# Fitting a nanobody to a helix and a strand on a PUA domain protein

A greasy helix face beside an open beta strand poses two chemical problems at once. The helix offers nonpolar side chains to bury, while the strand offers backbone groups that need well-aligned hydrogen bond partners once water is displaced. That was the site on this target, a PUA domain-containing protein from Actinomycetota.

Target sequence: MPHNRNLSARKLWIAFAAQHSGSVVVDDGARTALIERNTSLLHAGIVEVHGDFVAGDTVEIKDMRDVVFARGMVSVDAVQASAAAGRHSSELPDGVVTELVHRDDLVILLNTK

Starting nanobody: EVQLQASGGGFVQPGGSLRLSCAASGATFGFIGMGWFRQAPGKEREFVSAIRGPGGPSHYYADSVKGRFTISRDNSKNTVYLQMNSLRAEDTATYYCAWSEQVSPTLVYLYWGQGTQVTVSS

This is the structural model for those sequences.
């Protein structure tokens, strides 16, 4: 199988090595889409934005119970993320992509208990 | 259904050494790496070290542990070791092993095990 070794290394970096610079809380629909459908995290699914981060930073992704279930690299800074939170693509300022975290930049965290 | 068993923690004086083990059970064909995190009371869990599965540069360390900690893997067992030398009080934490699995071209899961306590105190 041809494999993107950069993608595997990127995923391991996001999962293990990258320091996180804040967090976002997502709604139940977004949580389900991320875990079950392997989608990108859209601004429309964001409920809260916490911390100070810049584009390319890694953030923790939490559910509505404040439980971290994923990590991902963000496409915008915290100010833009806060302004875009909850907005669908038609509501976003020109030049702001609809995805906060692309699926290639996202890792799901599971407990083994 | 990966299950992780971390062991090897304990009490040690500054400058001492410990070796942690993490055994993974439950076969997976998507393994891409294992590693260690740690968490001290009142602090966030932080990365310590990781070892990549087959195919390329394979060892990662947090800056705070480089030169003191060595991660290794027993290829005949699904077991990863963390040799911790020159231990300091700041290394006191619960140490967690983690297993990463790629389940599709773009989907990676990271599984957490239960922790083992490391206490460094004079």
């Amino acid at each position: 199988m041809p494999h993107n070794r950069n993608l595997s290394a990127r995923k391991l970096w996001i999962a293990f090595a990258a320091q996180h610079s804040g967090s976002v809380v997502v709604d139940d629909g977004a949580r389900t889409a991320l875990i079950e459908r392997n989608t990108s995290l859209l601004h429309a699914g964001i409920v809260e934005v916490h911390g100070d981060f810049v584009a390319g930073d890694t953030v923790e992704i939490k559910d509505m119970r404040d439980v971290v279930f994923a990590r991902g690299m963000v496409s915008v800074d915290a100010v833009q993320a806060s302004a875009a939170a909850g907005r669908h693509s038609s509501e976003l300022p020109d030049g702001v992509v609809t995805e906060l975290v692309h699926r290639d930049d996202l890792v799901i965290l599971l407990n083994t208990k | 259904e990966v299950q992780l068993q971390a062991s090897g923690g304990g009490f040690v004086q500054p400058g001492g050494s410990l070796r942690l083990s993490c055994a993974a059970s439950g076969a997976t064909f998507g393994f891409i790496g294992m590693g260690w995190f740690r968490q001290a009371p009142g602090k966030e869990r932080e990365f310590v070290s990781a070892i990549r599965g087959p195919g390329g540069p394979s060892h990662y360390y947090a800056d705070s542990v480089k030169g003191r900690f060595t991660i290794s893997r027993d290829n005949s067992k699904n077991t990863v070791y963390l040799q911790m030398n020159s231990l300091r009080a700041e290394d006191t934490a619960t140490y967690y092993c983690a297993w990463s699995e790629q389940v599709s071209p773009t989907l990676v899961y990271l599984y957490w095990g239960q922790g083992t306590q490391v206490t460094v105190s004079s």

Numbering runs sequentially along each chain and follows no antibody scheme. At the start, the nanobody's framework residues F37 and F47 met target F16 on the helix, and its CDR3 loop paired with the target strand around I108 and L110. Every structure here, and every gain, loss or tie, was computed rather than measured. All mutations were in the nanobody, and each mutant was built on and compared with the working design, the best one so far.

Mutant 1. Q102A removed a CDR3 amide that hydrogen-bonded to target S8. Predicted affinity was lower, and the mutant could not be placed reliably on the target. That bond may have helped steady the loop in its starting arrangement. Q102 stayed.

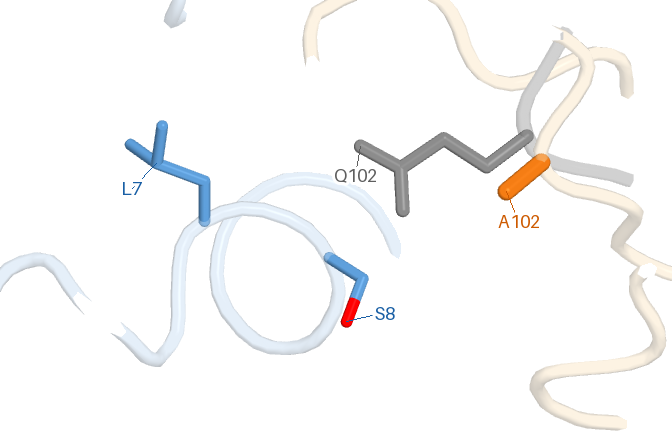
Q102A near target L7 and S8, with the old side chain gray, the new one orange and target residues blue, as in all the close-ups. Each close-up shows one of several predicted models, with close polar atoms joined by dashes; a bond that most other predictions lack is treated as absent in the text.

Mutant 2. S100R+T106D+L107H changed CDR3. S100 had grazed target L12 and F16, T106 had hydrogen-bonded to target K11 and N38, and L107 had leaned on that same N38. The mutant was predicted to bind more weakly and was dropped. Its placement was uncertain. A long, charged arginine beside the nonpolar helix face is one plausible cause, though any of the three could have contributed.

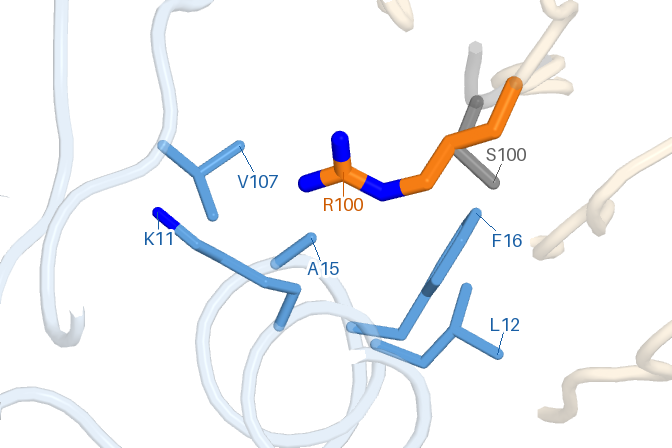
S100R, laid onto the earlier design's pose, with target K11, L12, A15, F16 and V107.

Mutant 3. T106N+L107M+Y109L revisited T106 and L107, both next to target N38, and replaced a tyrosine lying against target I108 and L110. Predicted affinity was higher, and this became the working design. The pose shifted, with CDR3 pairing further toward the target's C terminus. N106 hydrogen-bonded to the backbone of target L34 and I108, M107 nestled against target I35, I108 and L110, and L109 met target L110 and T112. The new register probably matched nonpolar side chains better, but the credit belongs to the set.

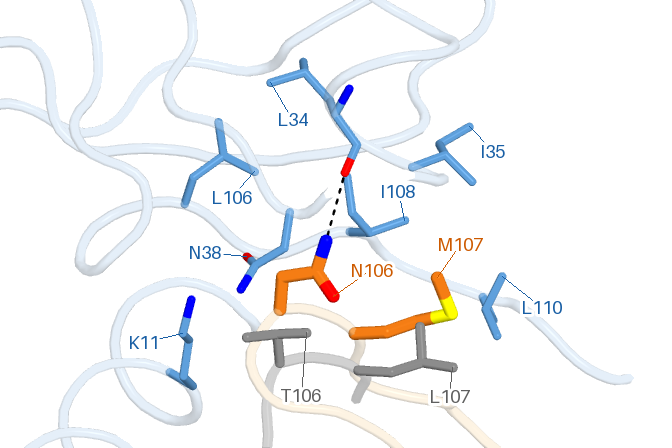
T106N and L107M, with the old binder laid onto the new pose, among target K11, L34, I35, N38, L106, I108 and L110.

Mutant 4. R52F+L110M+Y111F replaced a CDR2 arginine resting on target A9 and L12, a leucine touching target F16 and pairing with the strand, and a tyrosine against target T112. Predicted affinity was about the same, so the working design stood. F52 covered target L12, W13 and F16, but M110 lost the backbone bonds to target T112, and F111 only brushed target N111. A gain on the helix may have cancelled a loss along the strand.

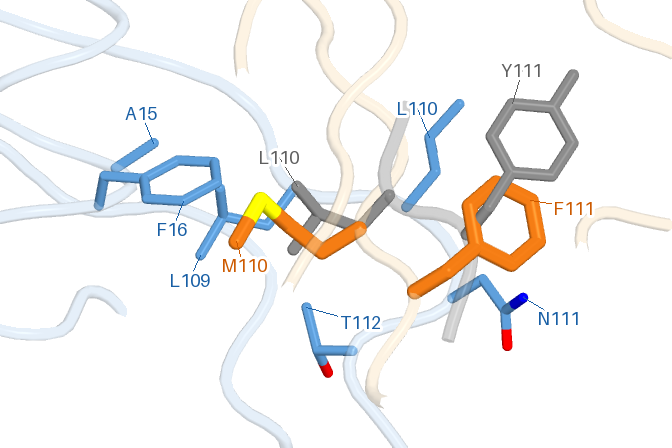
L110M and Y111F beside target A15, F16 and L109 through T112.

Mutant 5. A98P+V108L+L110H altered two residues that touched target F16, A98 and L110, along with V108, which sat against target V107 and paired with the strand. The mutant was predicted to bind far more weakly and was discarded. No trustworthy pose emerged. Proline may have distorted the base of CDR3, and histidine may have been too polar beside target F16.

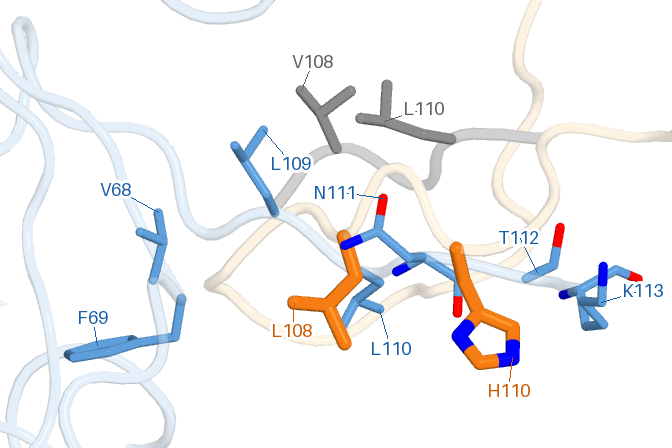
L110H and V108L, laid onto the earlier design's pose, with target V68, F69 and L109 through K113.

Mutant 6. R52F+V108L+L110F changed the arginine by target A9 and L12, the valine by target V107 and the leucine by target F16. This combination was predicted to bind more tightly and became the working design. F52 again spread over target L12, W13 and F16. L108 reached target L12 as well as V107, and F110 met target A15, F16 and L109, both keeping their backbone bonds. Together they seem to have buried more nonpolar surface without disturbing the pairing. V108L alone was therefore an unlikely explanation for mutant 5.

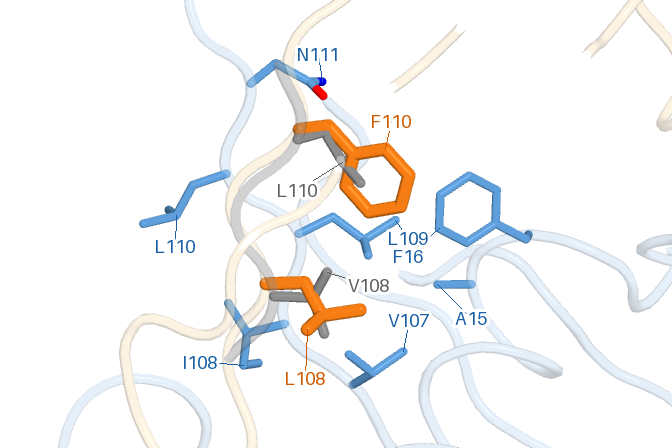
L110F and V108L against target A15, F16 and V107 through N111.

Mutant 7. Q102A again removed the hydrogen bond to target S8, now in the remodelled interface. Predicted affinity was essentially unchanged, and Q102 was retained. A102 touched target R5 and L7, while N106 lost its bond to target L34. Unlike in mutant 1, the improved interface may have had enough other support to spare the glutamine.

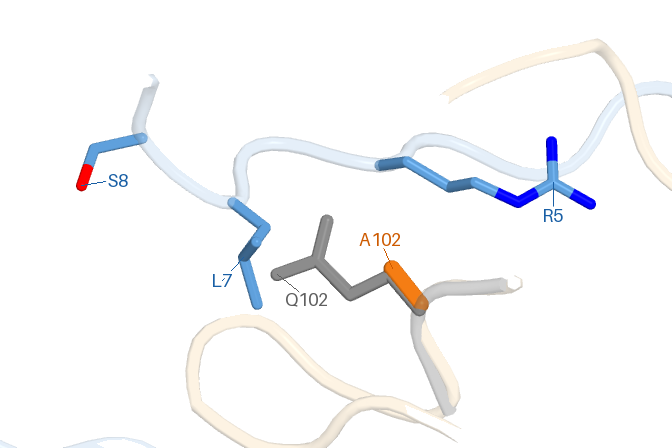
Q102A with target R5, L7 and S8.

Mutant 8. I32W+P105Y+L108W put large aromatics in place of I32 on target L12, P105 at the fringe of target K11 and N38, and L108 against target L12 and V107. Binding was predicted to be weaker, and the set was dropped. Y105 and W108 reached additional target residues, with Y105 hydrogen-bonding to target D104. However, W32 only skimmed target L12, N106 lost its bond to target L34, and F110 lost its bonds to target T112. The extra bulk probably pushed the loop out of alignment.

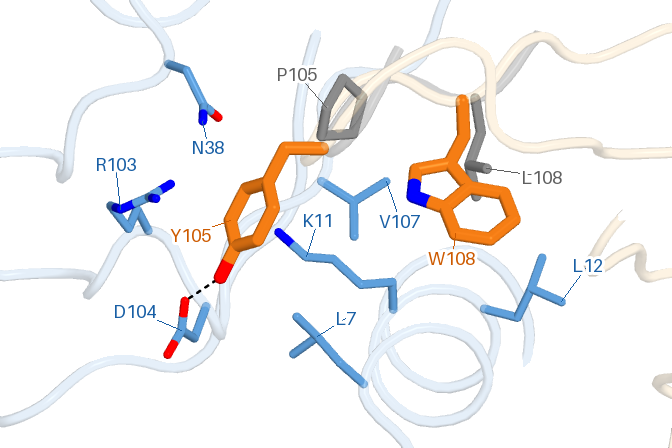
L108W and P105Y among target L7, K11, L12, N38, R103, D104 and V107.

Mutant 9. L108A trimmed the leucine that bridged target L12 on the helix and V107 on the strand. Predicted affinity was far lower, with no dependable placement, so L108 stayed. Alanine can make the same backbone bonds, which suggests that the missing side chain left a costly gap between helix and strand.

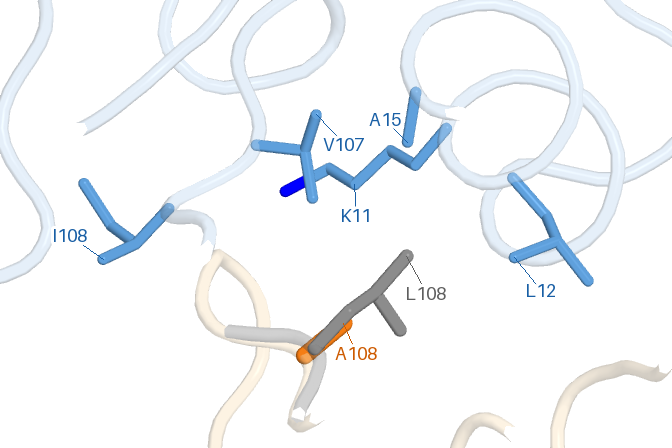
L108A with target K11, L12, A15, V107 and I108.

Mutant 10. F29S replaced a CDR1 phenylalanine that had no lasting contact with the target. The mutant was predicted to bind more tightly and was carried forward. S29 also stayed clear of the target, so the contacts did not explain the gain.

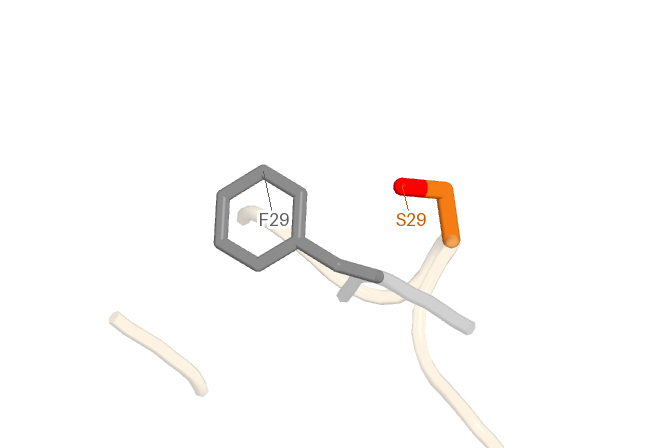
F29S, with no target residue close enough to be drawn.

Mutant 11. I32F+G33L+F110T changed I32 on target L12, G33 at the edge of target L12 and F16, and F110 against target A15 and F16. Predicted binding was much weaker, and none of the mutations was kept. T110 preserved the backbone pairing but lost the helix contacts, and F32 drifted off the target. L33 touched target F16, while the nanobody's A50 and F52 lost it. Crowding at position 33 and an underfilled space at 110 could both have contributed.

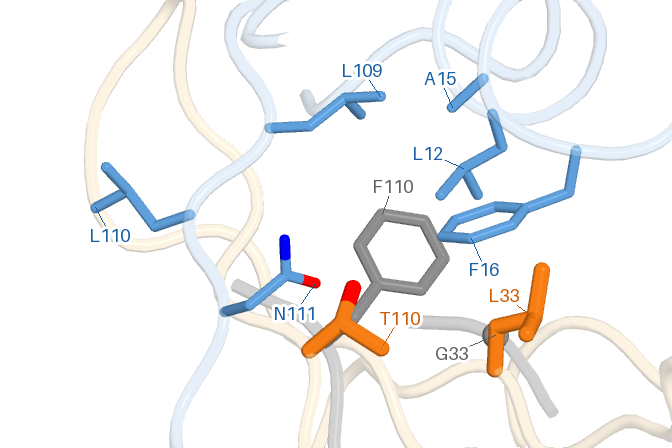
F110T and G33L near target L12, A15, F16, L109, L110 and N111.

Mutant 12. P54V replaced a CDR2 proline that lay against target S8 and L12. Predicted affinity was higher, making this the working design. V54 rested on target S8 and A9. A small branched side chain, with a less constrained backbone than proline's, may have fitted the start of the helix better.

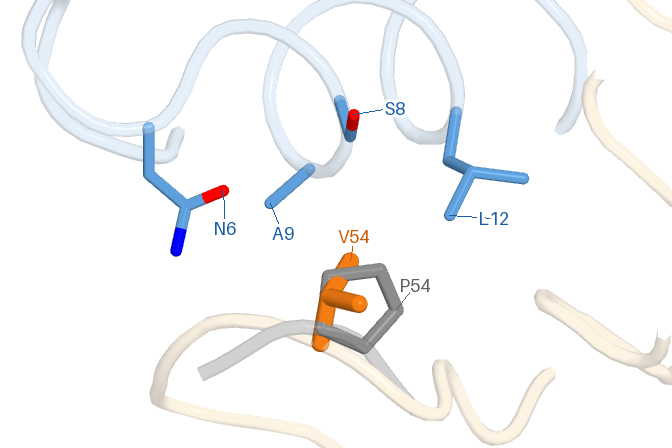
P54V beside target N6, S8, A9 and L12.

Mutant 13. S104T added a methyl group to a CDR3 serine that made no consistent target contact. It was predicted to bind more weakly, and S104 stayed. T104 did not engage the target either, leaving no explanation in the contacts.

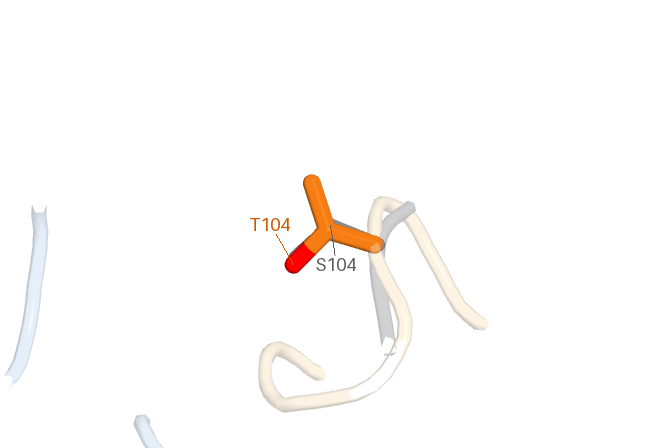
S104T, with no target residue near enough to show.

Mutant 14. I32V shortened the CDR1 side chain touching target L12 by one carbon. Predicted affinity was lower, so I32 remained. V32 still reached target L12, and CDR3 even gained contacts with target N38 and N111. Valine perhaps covered the leucine less fully, though the contacts alone did not account for the loss.

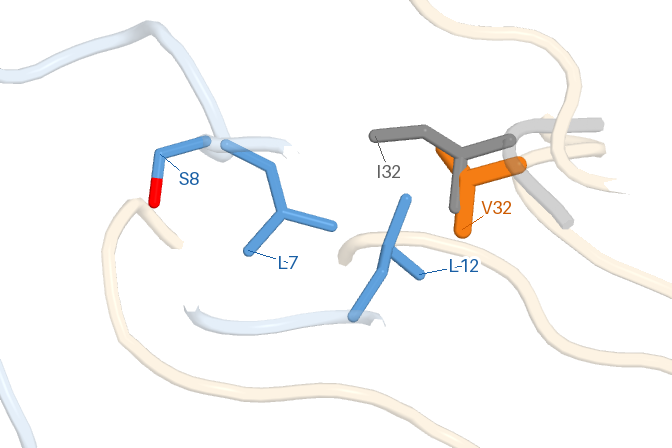
I32V with target L7, S8 and L12.

Mutant 15. F52R+S100Y+F110H altered three residues around target F16, with F52 also touching target L12 and W13, and F110 touching target A15. The mutant was predicted to bind far more weakly and was set aside. Y100 reached target L12 and F16, but R52 touched only target A9, H110 kept just part of the backbone pairing, and V54 came off the helix. Trading two phenylalanines for polar residues probably broke up the nonpolar cluster.

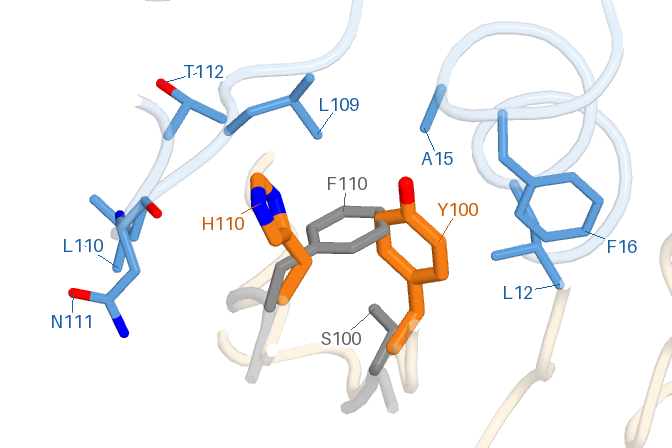
F110H and S100Y with target L12, A15, F16 and L109 through T112.

Mutant 16. I32V+G53T+S100A changed I32 on target L12, a glycine without regular target contact, and S100 on target F16. Predicted affinity was lower, and the working design stood. V32 and A100 kept the same partners, and T53 found none. Since I32V had been unfavorable alone, it may have sufficed to cause the decline.

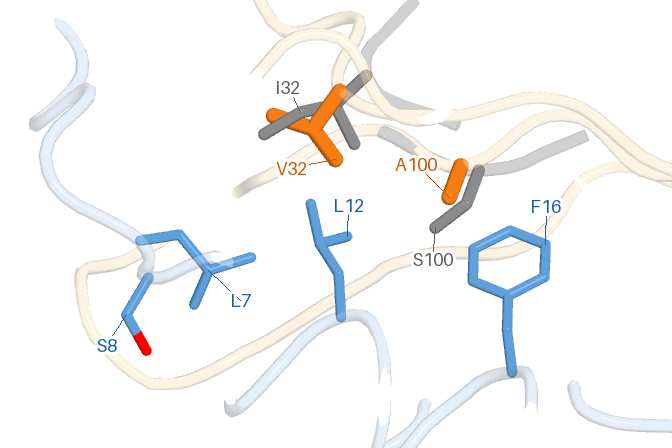
S100A and I32V near target L7, S8, L12 and F16.

Mutant 17. M107E put a carboxylate in place of the methionine lying against target I35, I108 and L110. This mutant was predicted to bind more weakly, and M107 was kept. E107 still touched target I108 and L110 but lost I35. Those aliphatic residues likely offered nothing to repay the cost of stripping water from a charge.

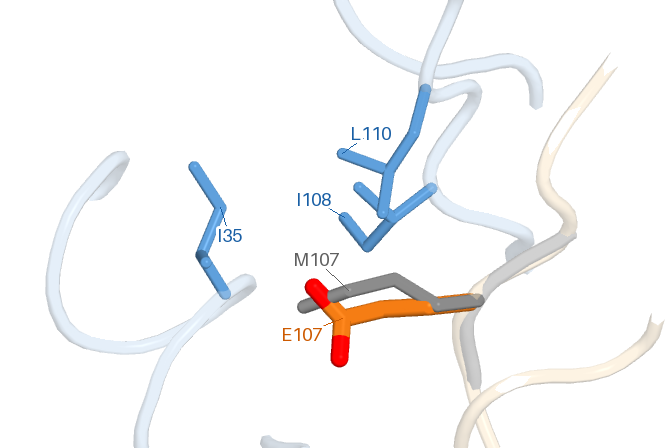
M107E against target I35, I108 and L110.

Mutant 18. V54N swapped the valine on target S8 and A9 for an amide. Predicted affinity was lower, so V54 stayed. N54 hydrogen-bonded to the backbone of target L7 and touched target L12, but gave up the valine's contacts. The new bond apparently did not make up for that lost fit.

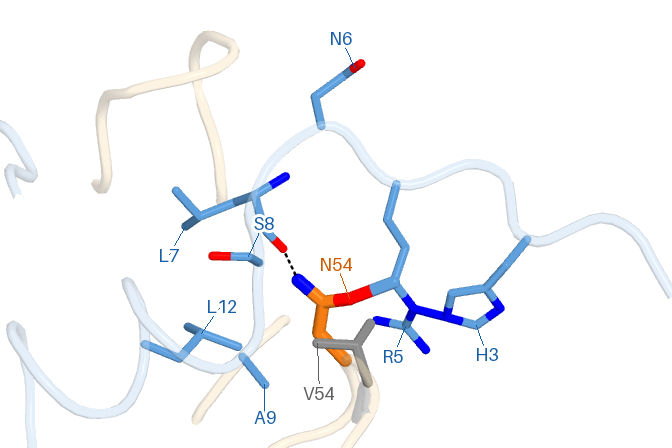
V54N among target H3, R5 through A9, and L12.

The best design overall was mutant 12, carrying F29S+R52F+P54V+T106N+L107M+V108L+Y109L+L110F. It was predicted to bind far more tightly than the start, with a confidently modelled interface.

Final nanobody: EVQLQASGGGFVQPGGSLRLSCAASGATSGFIGMGWFRQAPGKEREFVSAIFGVGGPSHYYADSVKGRFTISRDNSKNTVYLQMNSLRAEDTATYYCAWSEQVSPNMLLFYWGQGTQVTVSS

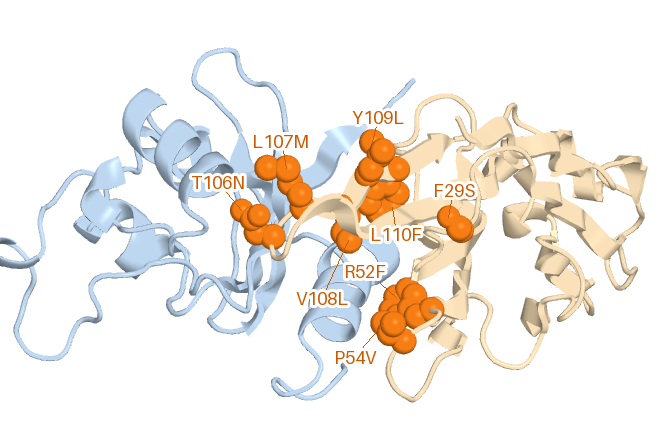
The whole final complex, with the target pale blue, the binder pale orange and side chains that differ from the start as orange spheres.

For this target, the predictions favored nonpolar cover over the helix residues L12, W13 and F16. The nanobody supplied it with F37, F47, A50 and Y60, isoleucine at 32, and phenylalanines at 52 and 110, although neither new phenylalanine was tested alone. At the start of the helix, valine at nanobody position 54 did better than proline or asparagine.

Along the target strand from I108 to T112, the predictions favored backbone pairing through nanobody positions 106, 108 and 110, supported by hydrophobic side chains. Leucine at 108 bridged helix and strand, methionine at 107 covered the patch around target I35, and L109 lay against target L110. At the rim, N106 reached the backbone of target L34, while Q102's bond to target S8 became dispensable. Away from the interface, serine was preferred at 29 and 104 for reasons the contacts did not reveal.

The predictions argued against a negative charge at nanobody position 107 and against shrinking 32 or 108. With less certainty, because these came in combinations, they also disfavored polar residues at 110 and bulky ones at 32, 33, 100 or 108. Extra contacts did not ensure higher predicted affinity, particularly when they came at the expense of strand pairing or the cluster around target F16.